Reshaping an antibody against a PilT domain protein

The starting design is an antibody Fv, a pair of heavy-chain and light-chain variable domains, and the model cannot say with confidence how it sits on its target, a PilT protein domain protein from Virgisporangium ochraceum. All structures and binding outcomes here are computer predictions, not measurements.

The target sequence, which may be one domain of the protein: MSVLVLDTSAIVAFTQGSVDVGEPIAEVRDSGGTILVPVVCVVEAARTVDAAMLHLLTEHPACELVPLTGNEWPMAATTTLMLGRLDLATSLMAAASRGGFVLTGEPLAYGALGEDVVISLGA

The starting design: VH: EVQLVESGAEVKKPGSSVKVSCMASGGTFDSFKISWVRQAPGQGLEWMGGIFILFDKPNYAQKFQGRVTITADASTSTVYMELSSLRSEDTAVYYCARVVTESDDDDGPKRSQVWGQGTTVTVSS VL: QSALTQPASLSGSPGQSITISCSGSSSDSRFFSSVSWYQQHPGKAPKLIIYDASNRASGVSDRLSGSKSGTTASLTISGLQAEDEADYYCSSLAGLGLRVFGGGTKLTVL

Residues are numbered sequentially along each chain, not by an antibody convention. Each mutant is made from, and compared with, the best design so far, called the parent sequence.

What happens when light-chain R99N replaces an arginine in CDR-L3 with a shorter, neutral asparagine?

Result: Predicted binding is weaker, and Arg99 stays. Neither design has a reliable placement, so contacts cannot explain the loss. The arginine's charge or reach may matter.

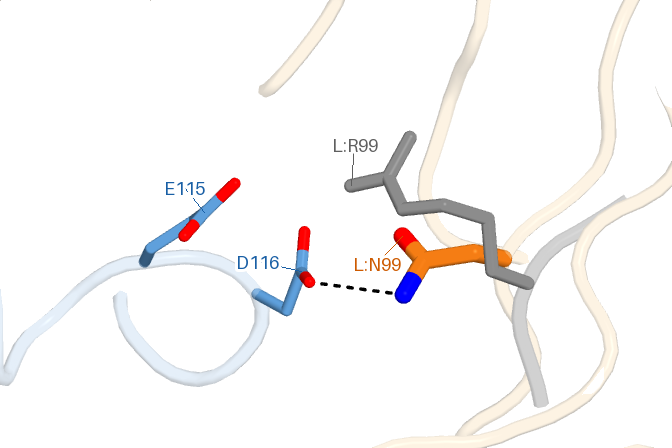
Light-chain R99N near target Glu115 and Asp116, with the old side chain gray, the new one orange and target residues blue. Each close-up shows one of several predicted models, with close polar atoms joined by dashes; the discussion ignores those that don't recur across predictions.

How does light-chain R30H, which puts a small ring into CDR-L1, affect binding?

Result: The predicted effect is about neutral. Whereas Arg30 could not be placed, His30 rests against target Pro24 and Glu27 and hydrogen-bonds to the glutamate. These contacts bring no clear advantage, and the parent sequence stands.

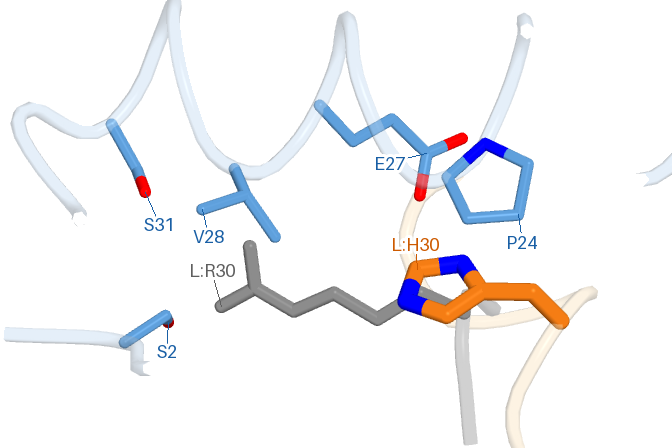
Light-chain R30H beside target Pro24, Glu27 and Val28.

Light-chain L93G removes a leucine side chain from CDR-L3. What follows?

Result: The mutant is less likely to bind, by the model, and is dropped. There is no dependable pose to inspect, but glycine gives up nonpolar surface and loosens the backbone, and either could be costly.

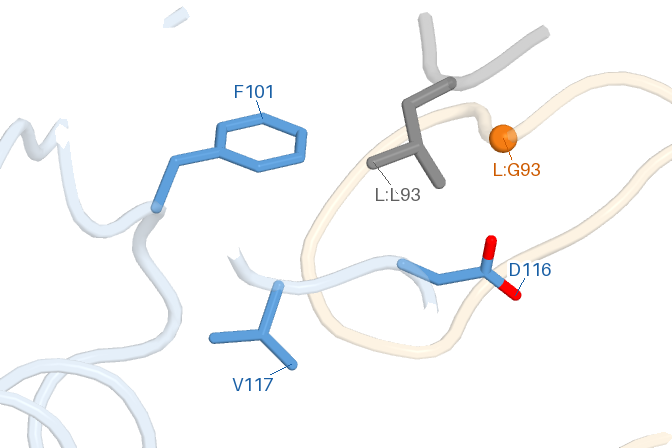
Light-chain L93G with target Phe101, Asp116 and Val117.

What does light-chain R30K do by exchanging one positive residue for another in CDR-L1?

Result: Predicted binding hardly moves. Lys30 forms a salt bridge with target Glu27, where the arginine had no settled position. Pairing these charges is apparently not enough, and the mutation is not kept.

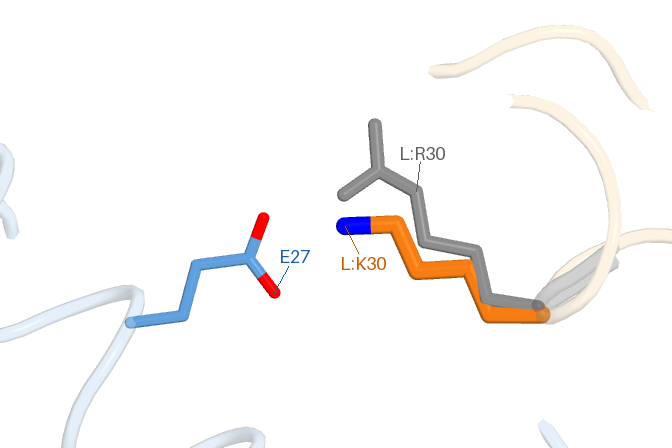
Light-chain R30K and target Glu27, with the old binder laid onto the new pose.

In CDR-H2, heavy-chain L54M trades branched leucine for flexible methionine. How does it fare?

Result: The model finds little difference, so Leu54 remains. Both poses are uncertain, though the similar size and nonpolar character of these residues may explain the tie.

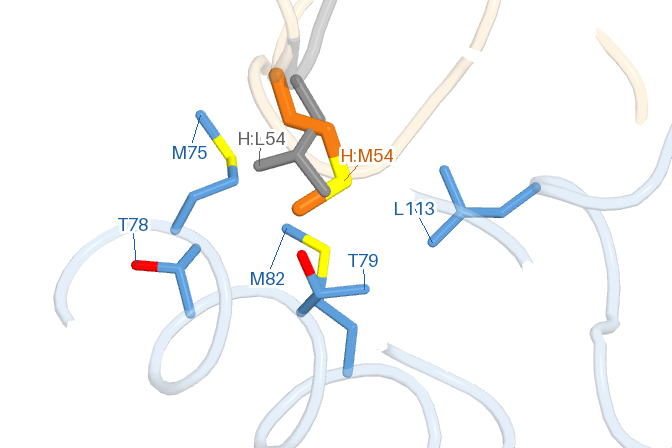
Heavy-chain L54M near target Met75, Met82 and Leu113.

What is the effect of heavy-chain K33A, which trims a CDR-H1 lysine to a methyl group?

Result: The predicted effect is negative, and Lys33 is retained. With neither design reliably placed, one can only infer that the long chain or its charged tip contributes something.

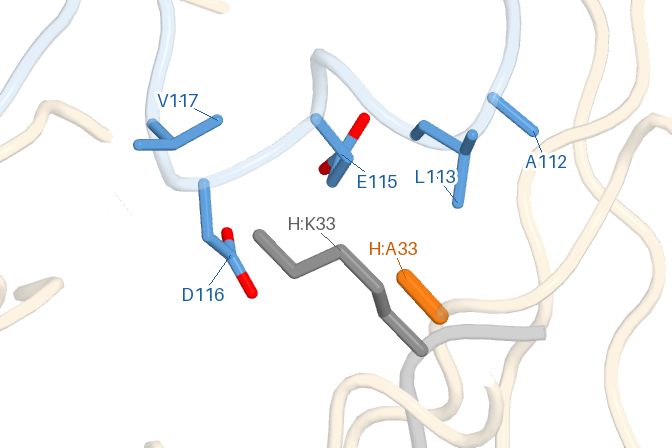
Heavy-chain K33A with target Ala112, Leu113, Glu115 and Asp116.

How does an aromatic side chain do in CDR-L3, as light-chain R99Y?

Result: Binding is predicted to be weaker, so the parent sequence is unchanged. The pose remains unresolved. Since both a small and a large neutral replacement lose ground, the positive charge of Arg99 is plausibly what counts.

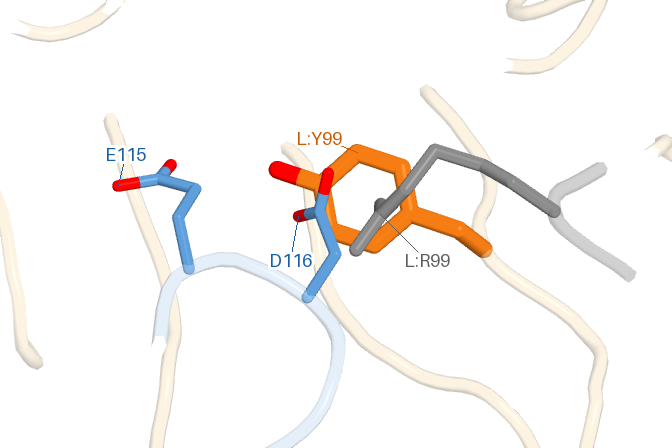
Light-chain R99Y beside target Glu115 and Asp116.

Light-chain L93N puts a polar amide in place of the CDR-L3 leucine. What does the model make of it?

Result: It finds the mutant less likely to bind, and Leu93 stays. No trustworthy contacts are available, but asparagine and glycine both lack an extended hydrocarbon portion, which this position may need.

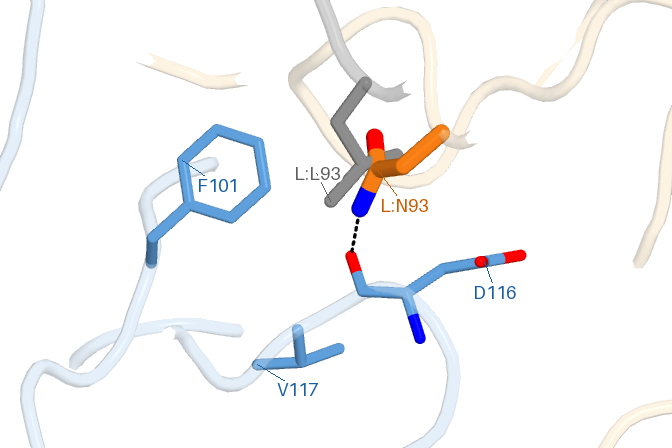
Light-chain L93N near target Phe101, Asp116 and Val117.

What comes of reversing a charge in CDR-H2 with heavy-chain K57E?

Result: Predicted binding is much the same, and Lys57 is left in place. Neither design docks convincingly, so this only hints that charge matters little here.

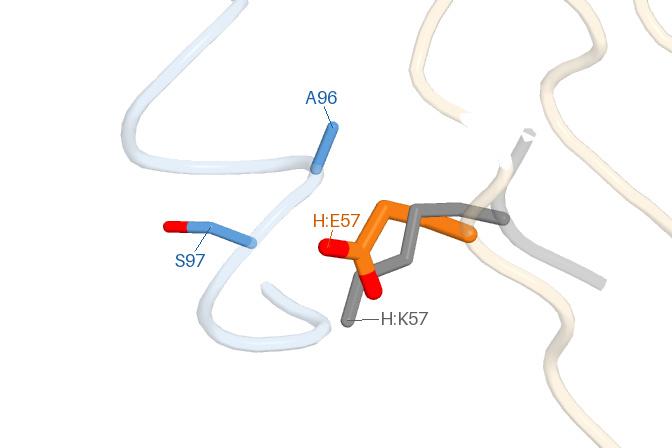
Heavy-chain K57E with target Ala96 and Ser97.

Light-chain R30Y replaces the CDR-L1 arginine with tyrosine. How does this mutant compare?

Result: Predicted binding is stronger, and R30Y enters the parent sequence. Where Arg30 had no reliable placement, Tyr30 lies against target Pro24 and Glu27 in a helix and Ile119 in a strand. Given that histidine and lysine reach Glu27 without benefit, the broader packing surface of tyrosine is the likelier source of the gain.

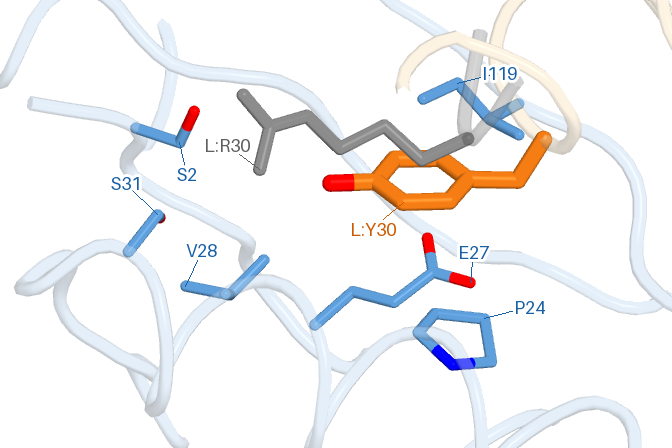
Light-chain R30Y among target Pro24, Glu27, Val28 and Ile119.

What happens when light-chain L96F swaps a CDR-L3 leucine for a larger, aromatic phenylalanine?

Result: The predicted effect is positive, and L96F is carried forward. Leu96 touched target Met1, whereas Phe96 settles against target Ala95, Ala96, Gly99 and Val117. These mostly small, nonpolar residues probably offer a surface that suits a flat ring.

The wider interface shifts too. Heavy-chain Lys33 gains a salt bridge with target Asp116, while light-chain Asp28 comes near the like charge of target Glu27. Heavy-chain Phe55 leaves target Met93, and light-chain Phe31 leaves target Ile119.

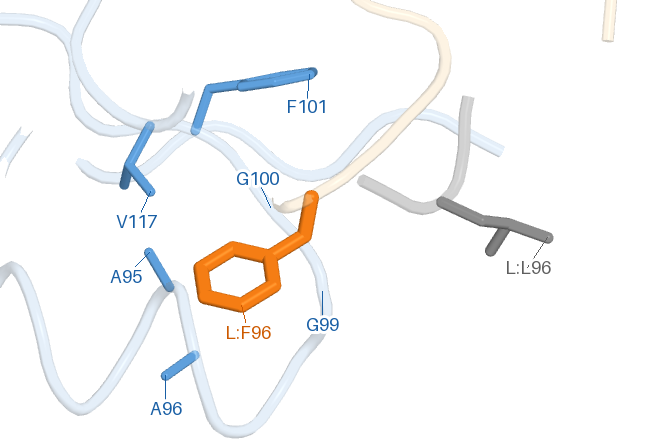
Light-chain L96F with target Ala95, Ala96, Gly99 and Val117, the old binder laid onto the new pose.

How does the design respond to heavy-chain F52L, which turns a CDR-H2 phenylalanine into leucine?

Result: It is about as likely to bind, by the model, and Phe52 stays. Either side chain meets target Val117, suggesting that a ring is not essential. Light-chain Tyr30 adds a hydrogen bond to target Ser2 and a backbone hydrogen bond with target Glu27, without a net gain.

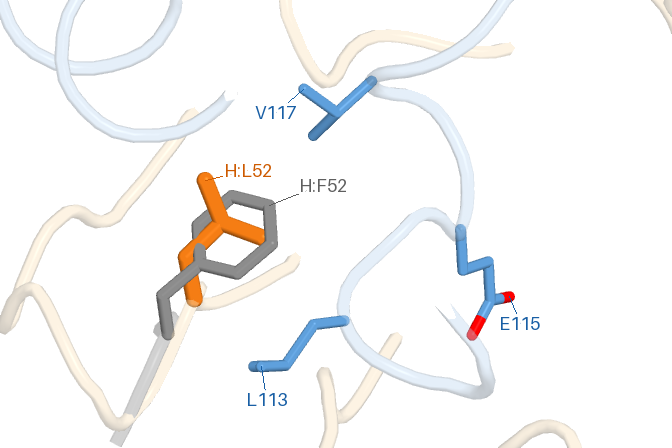
Heavy-chain F52L beside target Leu113, Glu115 and Val117.

Heavy-chain D30A removes a negative charge from CDR-H1. What changes?

Result: Very little in predicted binding, and the mutation is set aside. Asp30 only grazes target Met82, and Ala30 brushes that residue and target Leu113. The position seems too peripheral to matter much.

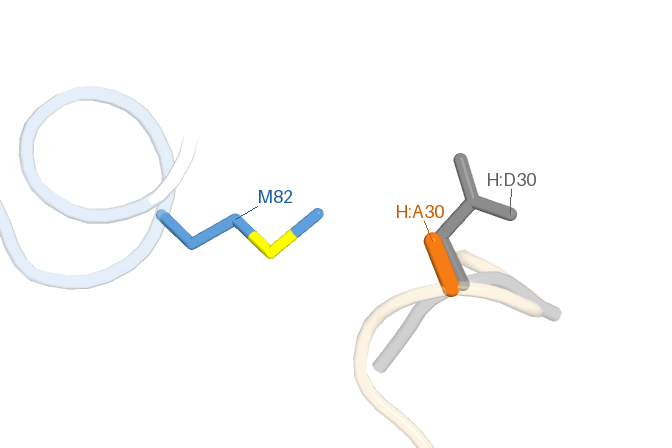
Heavy-chain D30A near target Met82.

What does a long, positive side chain do in CDR-L3, as light-chain L93R?

Result: The predicted effect is roughly neutral, so Leu93 remains. Leucine lies against target Phe101 and Asp116; arginine keeps the Phe101 contact and hydrogen-bonds to the backbone of target Glu115 and Val118. Its hydrocarbon stem may stand in for leucine as glycine and asparagine could not, although those were tried in an earlier parent sequence.

Changes elsewhere may cancel out. Heavy-chain Lys33 and Phe55 gain packing with target Asp116 and Met93, respectively, light-chain Arg99 forms a salt bridge with target Glu115, and light-chain Asp28 moves clear of target Glu27. However, heavy-chain Leu54 loses target Leu113, and light-chain Ser29 loses its hydrogen bond to target Glu27.

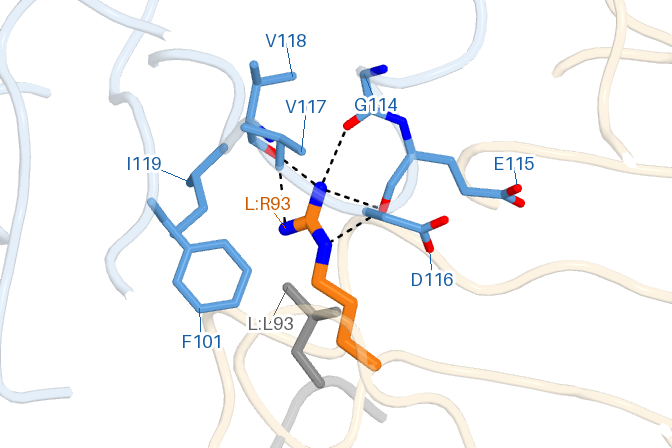
Light-chain L93R with target Phe101, Glu115, Asp116 and Val118.

Light-chain G97L gives a CDR-L3 glycine a branched, nonpolar side chain. What is the outcome?

Result: Predicted binding is far stronger, and G97L joins the parent sequence. Direct contacts do not explain it: Gly97 skims target Asp116, and Leu97 has no persistent contact with the target.

Elsewhere, heavy-chain Lys33 exchanges its salt bridge with target Asp116 for hydrogen bonds to the backbone of target Ala112 and Leu113, plus packing against target Val117. Light-chain Arg99 stops packing against target Asp116. Leucine permits fewer backbone shapes than glycine, so it may steady the loop and change how the antibody is seated.

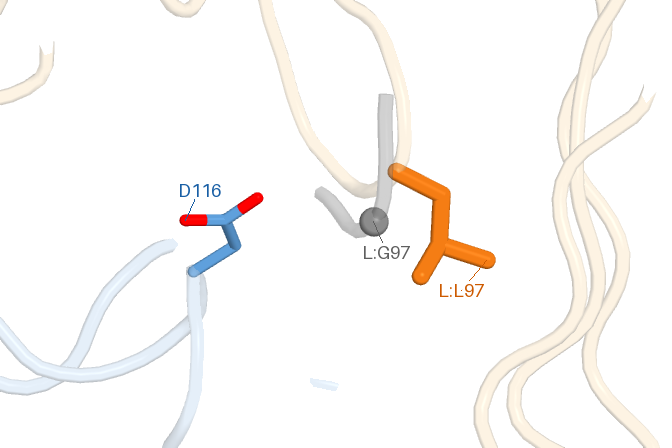
Light-chain G97L and target Asp116.

How does light-chain F31L, replacing a CDR-L1 ring with a smaller aliphatic group, turn out?

Result: The mutant is more likely to bind, by the model, and becomes the parent sequence. Both residues contact target Phe101 and Ile119, so a change of partners is not the reason. Leucine may simply fit this nonpolar strand surface more comfortably.

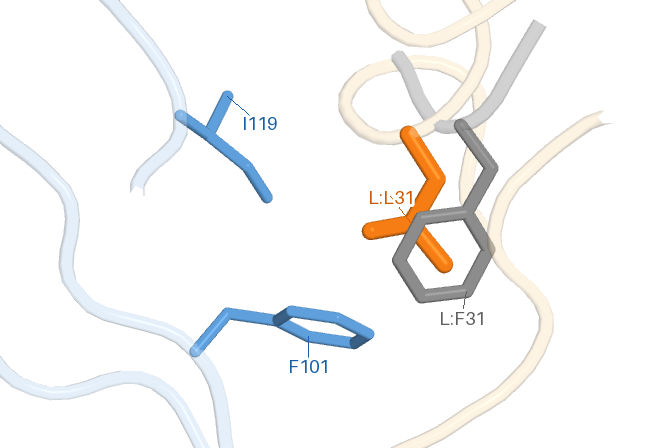
Light-chain F31L beside target Phe101 and Ile119.

What follows when light-chain G95E replaces a CDR-L3 glycine with glutamate?

Result: The predicted effect is strongly negative, and Gly95 is kept. Glycine lightly touches target Phe101, and glutamate adds only glancing contact with target Met1 and Ser2. Meanwhile, light-chain Phe96 loses target Ala96 and Gly99 and picks up target Met1. Heavy-chain Phe52 now meets target Ala96, and light-chain Leu97 meets target Gly99, evidently without compensating. The added bulk or charge probably pushes the neighbouring ring from its seat.

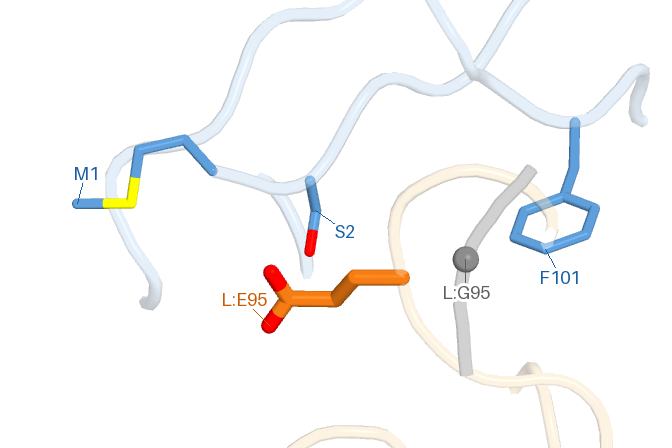
Light-chain G95E near target Met1, Ser2 and Phe101.

The best design overall carries light-chain R30Y, F31L, L96F and G97L, with the heavy chain unchanged. Its predicted binding is far stronger than that of the starting design, and its interface is modelled with confidence.

The final design: VH: EVQLVESGAEVKKPGSSVKVSCMASGGTFDSFKISWVRQAPGQGLEWMGGIFILFDKPNYAQKFQGRVTITADASTSTVYMELSSLRSEDTAVYYCARVVTESDDDDGPKRSQVWGQGTTVTVSS VL: QSALTQPASLSGSPGQSITISCSGSSSDSYLFSSVSWYQQHPGKAPKLIIYDASNRASGVSDRLSGSKSGTTASLTISGLQAEDEADYYCSSLAGFLLRVFGGGTKLTVL

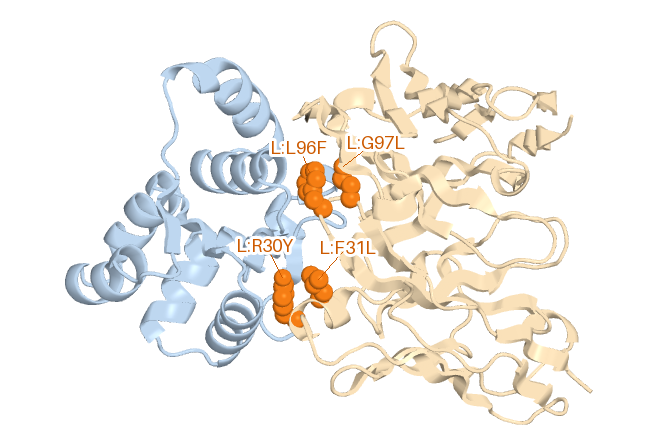
The whole final complex, with the target pale blue, the binder pale orange and side chains that differ from the start as orange spheres.

What does this target want from a binder? The predictions favor well-fitted nonpolar packing from the light chain: tyrosine at 30 against target Pro24, Glu27 and Val28, leucine at 31 against target Phe101 and Ile119, and phenylalanine at 96 over target Ala95, Ala96, Gly99 and Val117. Light-chain position 93 appears to need a substantial hydrocarbon portion beside target Phe101. Heavy-chain Phe52, Leu54 and Phe55 cover a further nonpolar patch that includes target Met75, Met82, Leu92 and Leu113, and the conservative swaps tried at 52 and 54 make little difference.

The predictions also favor positive and polar residues facing the target's acidic loop. Heavy-chain Lys33 hydrogen-bonds to the backbone of target Ala112, Leu113 and Glu115, and light-chain Arg99 forms a salt bridge with target Asp116. Further hydrogen bonds, untested by mutation, link heavy-chain Thr101 to target Glu115 and light-chain Asp28 and Ser29 to target Ser2 and Glu27, respectively.

Finally, the shape of CDR-L3 seems to matter, since the model much prefers leucine to glycine at light-chain 97 even without a lasting target contact. The predictions advise against removing the charge of heavy-chain Lys33 or light-chain Arg99, putting glycine or a short polar residue at light-chain 93, and replacing light-chain Gly95 with a bulky, acidic residue.